The target was the carboxypeptidase regulatory-like domain-containing protein from Tuwongella immobilis.

Target sequence: MTRLTAVMLVLVGTLVGCEGKPEMRSEPKPIQGKVSLASGKAPKGVTLSLQPMDNGVPVGMKVGADGSFSGQAIPGKYMFFFTVPEDAKGADRSAAMEGIKLIPEAYRSPKEANVVDVKSGSDIAIEVK

Starting nanobody (VHH), numbered sequentially along the chain: QVQLQESGGGLVQAGGSLRLSCAASGSIVNPLLDGWYRQAPGKQRELLASIFSNDDEYYADSVKDRFTISRDNAKNTVYLQINSLKPEDTAVYYCNSMTPLADGGLEPYWGQGTQVTVSS

All structures were predicted, and every binding outcome was computed from their interfaces rather than measured.

The first design made the replacement V29R in the binder's CDR1, where Val29 had no stable contact with the target. In silico, V29R raised affinity, and this design became the template, the best so far and the base for further replacements. Arg29 made no stable contact either, but binder Asn30 now lay against target Glu86, and binder Met98 against target Gln51. The benefit may have been indirect, through the way the loop sat.

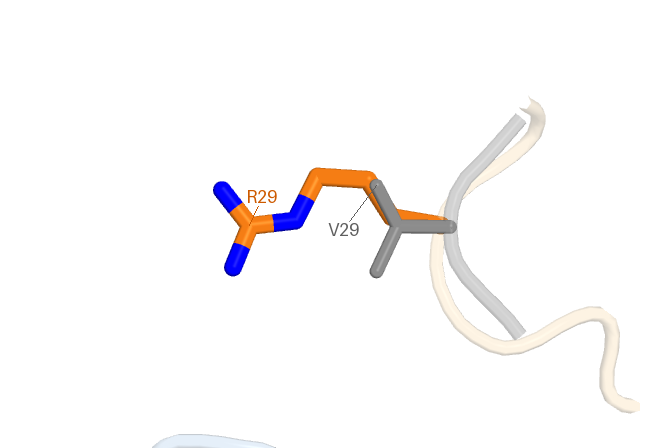
V29R, with the old side chain gray and the new one orange; target residues, blue in close-ups, are too distant to appear here. The close-ups each come from a single predicted structure, whose polar contacts are dashed; only those that persist from model to model count as bonds in the text.

Y58N changed a CDR2 tyrosine that rested on target Met79 and Glu112. By the model's reckoning, the variant was a far weaker binder than the template. Asn58 reached Met79 but not Glu112, and distant contacts slipped, including the hydrogen bond from binder Arg45 to the backbone of target Gly56. Asparagine probably offered too little surface to stand in for the ring.

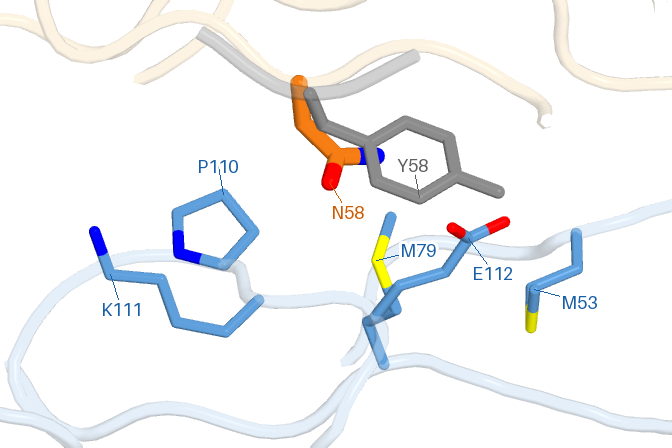
Y58N with target Met53, Met79, Pro110, Lys111 and Glu112.

Y58H put a different ring in place of the same tyrosine, beside target Met79 and Glu112. Predicted binding dropped sharply. His58 kept both neighbours, although binder Arg45 lost contacts with target Asn55. The local contacts did not explain so large a loss, but tyrosine's size or its hydroxyl may have mattered.

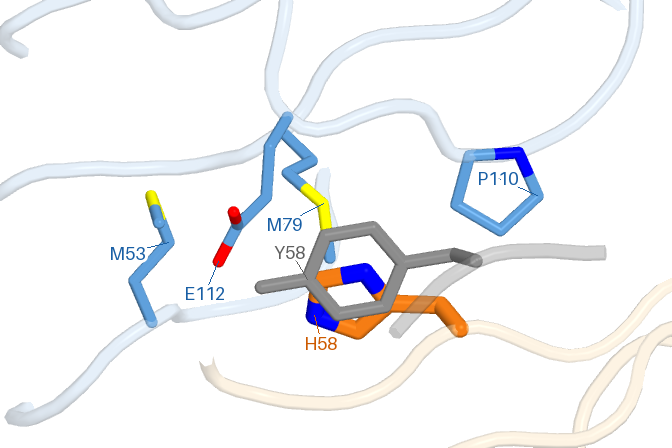
Y58H with target Met53, Met79, Pro110 and Glu112.

D56L replaced a CDR2 aspartate that hydrogen-bonded to target Ser109 and formed a salt bridge with target Lys111. In silico, it lowered affinity greatly. Leu56 only grazed Ser109, and binder Phe52 came away from target Arg108. A hydrophobic side chain seemed ill suited to this polar stretch of target loop.

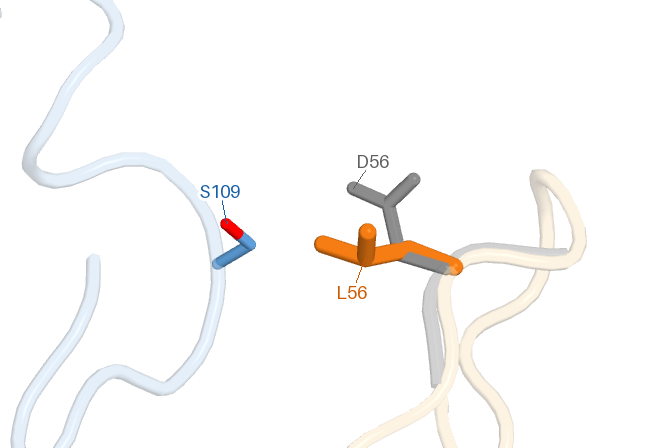
D56L with target Ser109, the old binder laid onto the new pose.

F52L altered a CDR2 ring that touched target Phe81, Thr83, Arg108, Ser109 and Pro110. The model judged the variant about as good a binder as the template, which was retained. Leu52 held only Phe81 and Ser109, so a smaller hydrophobic group apparently sufficed. Binder Asp56 also lost its hydrogen bond and salt bridge, suggesting that those bonds alone did not account for the cost of D56L.

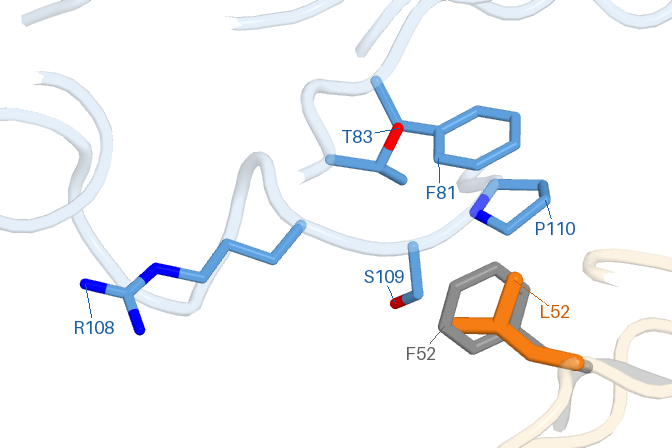
F52L with target Phe81, Thr83, Arg108, Ser109 and Pro110.

N30R+Y58N changed both CDR1 Asn30, which hydrogen-bonded to target Glu86, and the tyrosine lying on target Met79 and Glu112. Given this pair, modelled binding dropped. Arg30 merely brushed Glu86 despite their opposite charges, and Asn58 again held only Met79. The loss was milder than with Y58N alone, so Arg30 may have compensated in part, though its contacts did not show how.

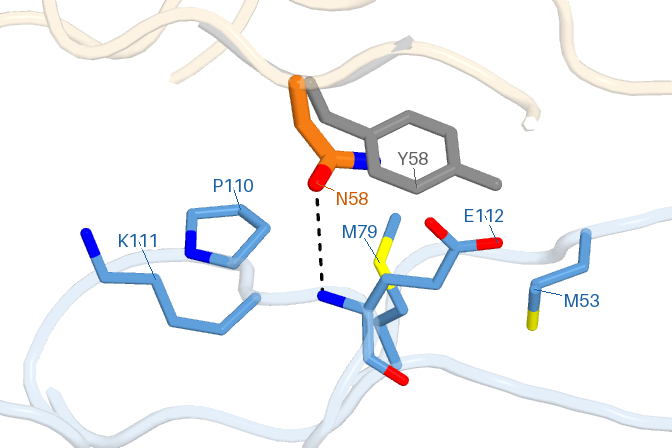
Y58N with target Met53, Met79, Pro110, Lys111 and Glu112.

D56I+Y59M replaced the aspartate bonded to target Ser109 and Lys111, along with a CDR2 tyrosine that skimmed target Glu112. In silico, the pair lowered affinity by a wide margin. Neither new residue kept a stable contact, and binder Leu32 left target Phe81. The result resembled that of D56L, but the two replacements' effects could not be separated.

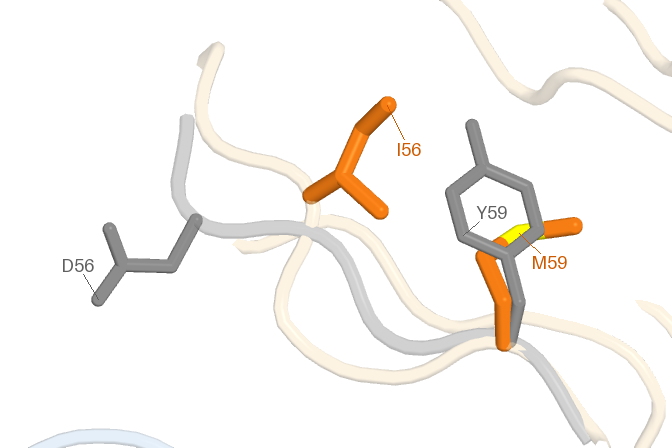
D56I+Y59M, the old binder laid onto the new pose, with no target residue near enough to draw.

L33Q changed a CDR1 leucine nestled against target Gln51, Phe81 and Pro110. By the model's reckoning, this was a much weaker binder than the template. The variant could not be placed reliably on the target, leaving no new contacts to read. A polar amide was probably a poor partner for the nonpolar rings of Phe81 and Pro110.

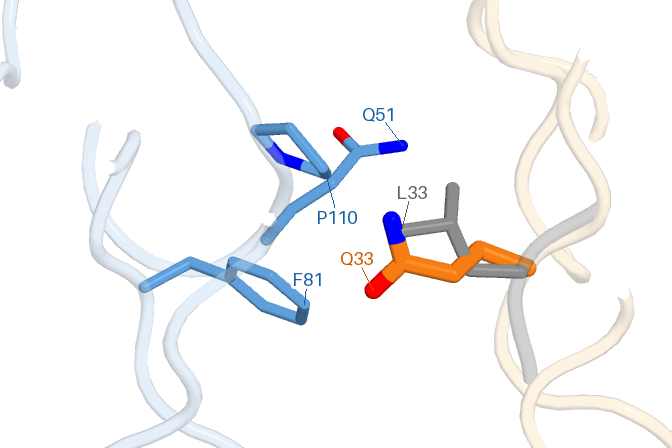
L33Q laid onto the template's pose, with target Gln51, Phe81 and Pro110.

P108D replaced a CDR3 proline that leaned on target Pro58. Predicted binding rose, and the design became the template, now carrying V29R+P108D. Asp108 still leaned on Pro58 and gained no new partner, so the contacts did not explain the improvement. Removing proline's backbone constraint may have let the loop settle more comfortably.

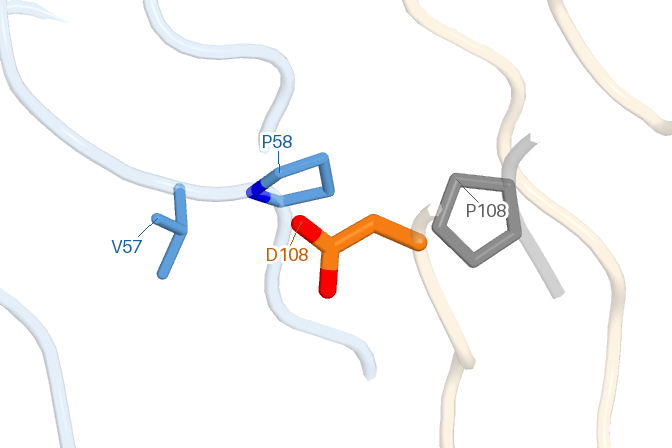
P108D with target Val57 and Pro58.

D56F put an aromatic ring where the aspartate bonded to target Ser109 and Lys111. In silico, it cut affinity severely. Phe56 lay against target Pro110 and Lys111 but could form neither the hydrogen bond nor the salt bridge. As with leucine, the likely problem was a nonpolar group in polar surroundings, even though this one found a surface to rest on.

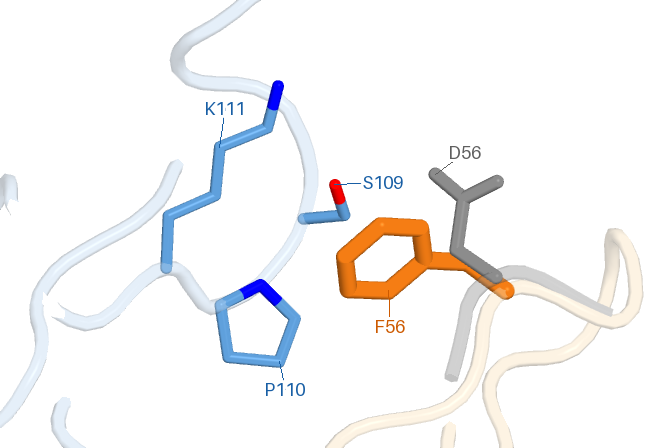
D56F with target Ser109, Pro110 and Lys111.

G105H added a side chain to a CDR3 glycine in faint contact with target Gly60. The model rated the variant about equal to the template as a binder, and it was not carried forward. His105 remained just as marginal, while hydrogen bonds from binder Asn30 to target Glu86 and from the binder's Gly104 backbone to target Thr47 disappeared. Those bonds seemed to contribute little.

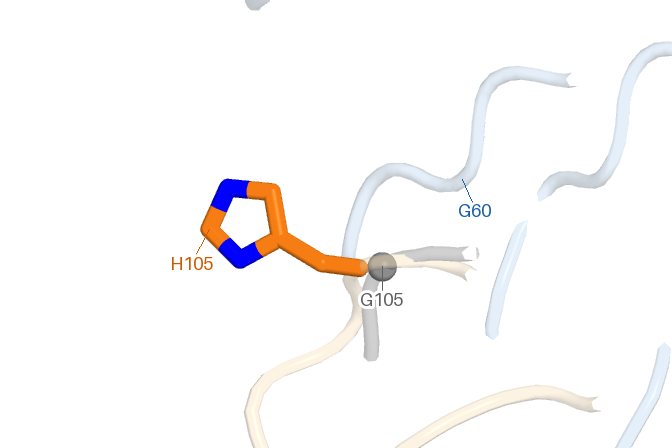
G105H with target Gly60.

F52M+M98F changed CDR2 Phe52, then touching target Phe81, Arg108, Ser109 and Pro110, and CDR3 Met98, which touched target Gln51 and Pro58. Computed binding rose, and both replacements entered the template. Met52 kept all of its predecessor's partners except Arg108, and Phe98 lay across target Ser49, Pro58 and Val59. Binder Pro100 and Leu101 reached target Thr47 and Asp87, respectively, while binder Asp56 lost its salt bridge. The pair may have seated CDR3 more fully, but neither replacement was tested alone.

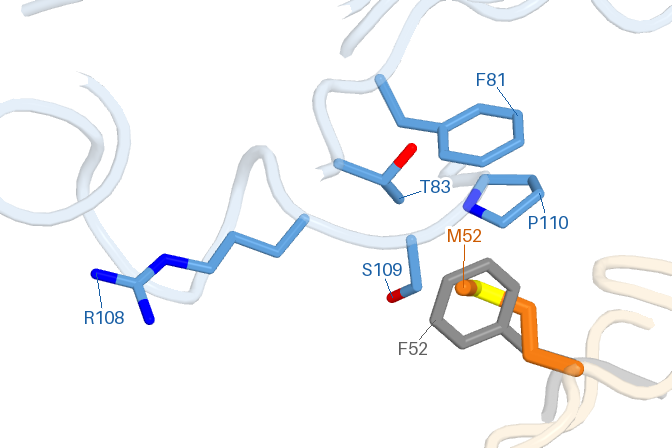
F52M with target Phe81, Thr83, Arg108, Ser109 and Pro110.

L33V shortened the leucine that met target Gln51, Phe81 and Pro110. In silico, it left affinity essentially unaltered, and the template stood. Val33 touched only Phe81, and binder Pro100 picked up target Gly60. Set beside L33Q, this suggested that nonpolar character mattered more here than reach.

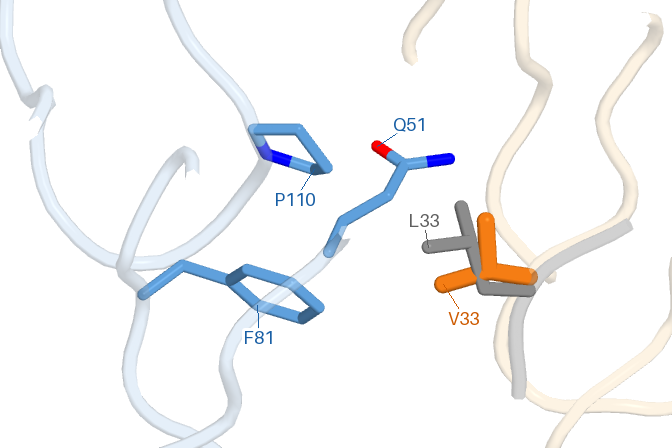
L33V with target Gln51, Phe81 and Pro110.

N96Y enlarged a CDR3 asparagine that lightly touched target Pro58. By the model's reckoning, the variant was a weaker binder than the template. Tyr96 gained a hydrogen bond to target Gln51, but binder Asp108 left target Pro58 and binder Phe98 left target Ser49. The bulky ring may have disturbed neighbouring packing by more than the new bond repaid.

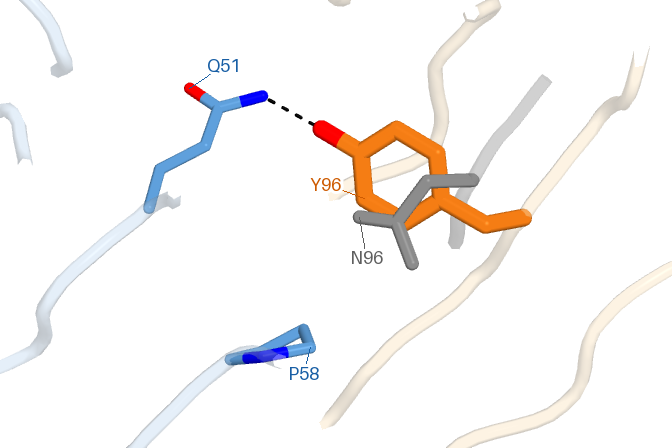
N96Y with target Gln51 and Pro58.

L33E placed an acidic side chain where the leucine contacted target Gln51, Phe81 and Pro110. Predicted binding fell steeply. As with glutamine, no trustworthy arrangement of the complex emerged. Burying a carboxylate against nonpolar rings would strip it of water without supplying a countercharge, which was the likely cause.

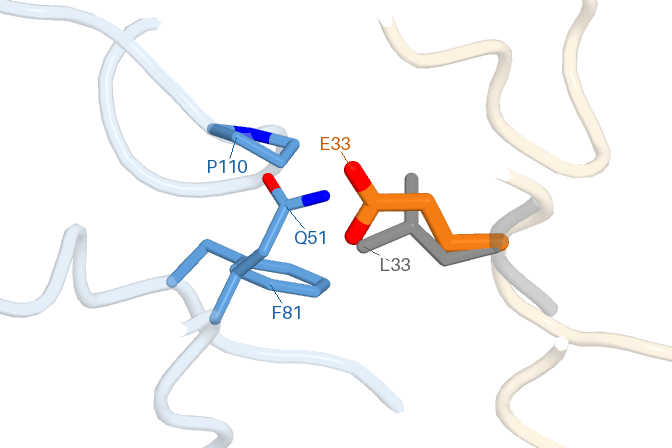
L33E laid onto the template's pose, with target Gln51, Phe81 and Pro110.

L33R+D108E changed that leucine, with its contacts to target Gln51, Phe81 and Pro110, and the CDR3 aspartate resting on target Pro58. In silico, the pair lowered affinity greatly. Arg33 hydrogen-bonded to Gln51 and Glu108 formed a salt bridge with target Arg25, but the binder shifted. Its Leu32 left target Phe81 and Thr83, and its Tyr37 lost a hydrogen bond to the backbone of target Pro52. Charge at position 33 was a plausible cause, although Glu108 could have contributed.

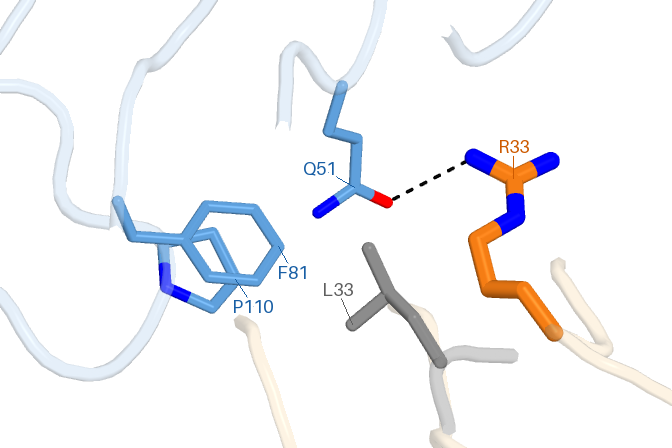
L33R with target Gln51, Phe81 and Pro110.

L101Q replaced a CDR3 leucine lying against target Asp87. The model found the variant about as good a binder as the template, and leucine was kept. Gln101 made only glancing contact with target Pro85 and Asp87, and other contacts were unchanged. This position probably bore little of the interface.

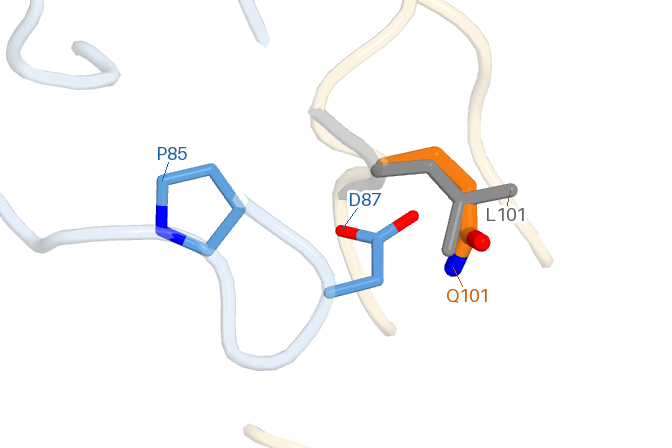
L101Q with target Pro85 and Asp87.

L33M put an unbranched side chain in place of the leucine next to target Gln51, Phe81 and Pro110. Modelled binding stayed level, and the template was unchanged. Met33 preserved each of those contacts, supporting the inference that this site accepted hydrophobic side chains of several shapes.

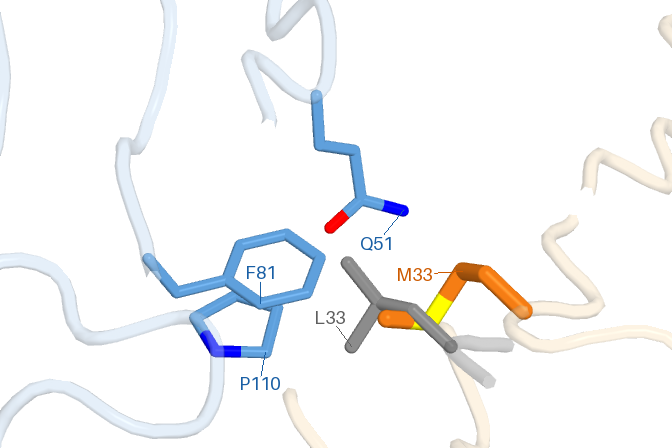
L33M with target Gln51, Phe81 and Pro110.

The best design overall carried V29R+F52M+M98F+P108D. It was predicted to bind far better than the starting nanobody, and its interface was modelled with confidence.

Final sequence: QVQLQESGGGLVQAGGSLRLSCAASGSIRNPLLDGWYRQAPGKQRELLASIMSNDDEYYADSVKDRFTISRDNAKNTVYLQINSLKPEDTAVYYCNSFTPLADGGLEDYWGQGTQVTVSS

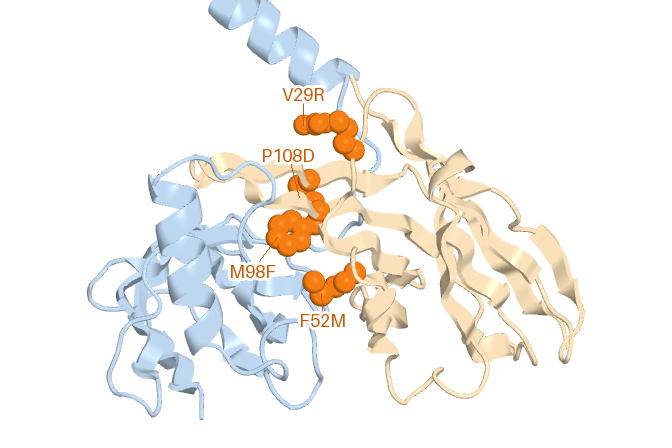
The final complex, with the target pale blue, the binder pale orange and the side chains that differ from the start as orange spheres.

Taken together, the predictions favored a binder that covered target Phe81 and Pro110 with nonpolar side chains. Binder position 33 accepted leucine, valine or methionine, whereas every design with a polar or charged residue there fared far worse. Position 52 tolerated phenylalanine or leucine, and methionine there was favored together with Phe98, which lay over target Ser49, Pro58 and Val59. Along the target loop from Ser109 to Glu112, the predictions preferred binder Asp56 to hydrophobic residues, and binder Tyr58, which also reached target Met79, to asparagine or histidine.

The binder's framework residues Tyr37, Gln44, Arg45 and Leu47, with CDR2 Ser50, held the target segment from Gln51 to Gly56, though none was varied. Binder Arg29 and Asp108 were favored for reasons the contacts left unclear, and positions 101 and 105 each tolerated the replacement tried. The changes to avoid, by these predictions, were polarity at 33, hydrophobicity at 56, a smaller side chain at 58 and tyrosine's bulk at 96, even where they brought a new hydrogen bond.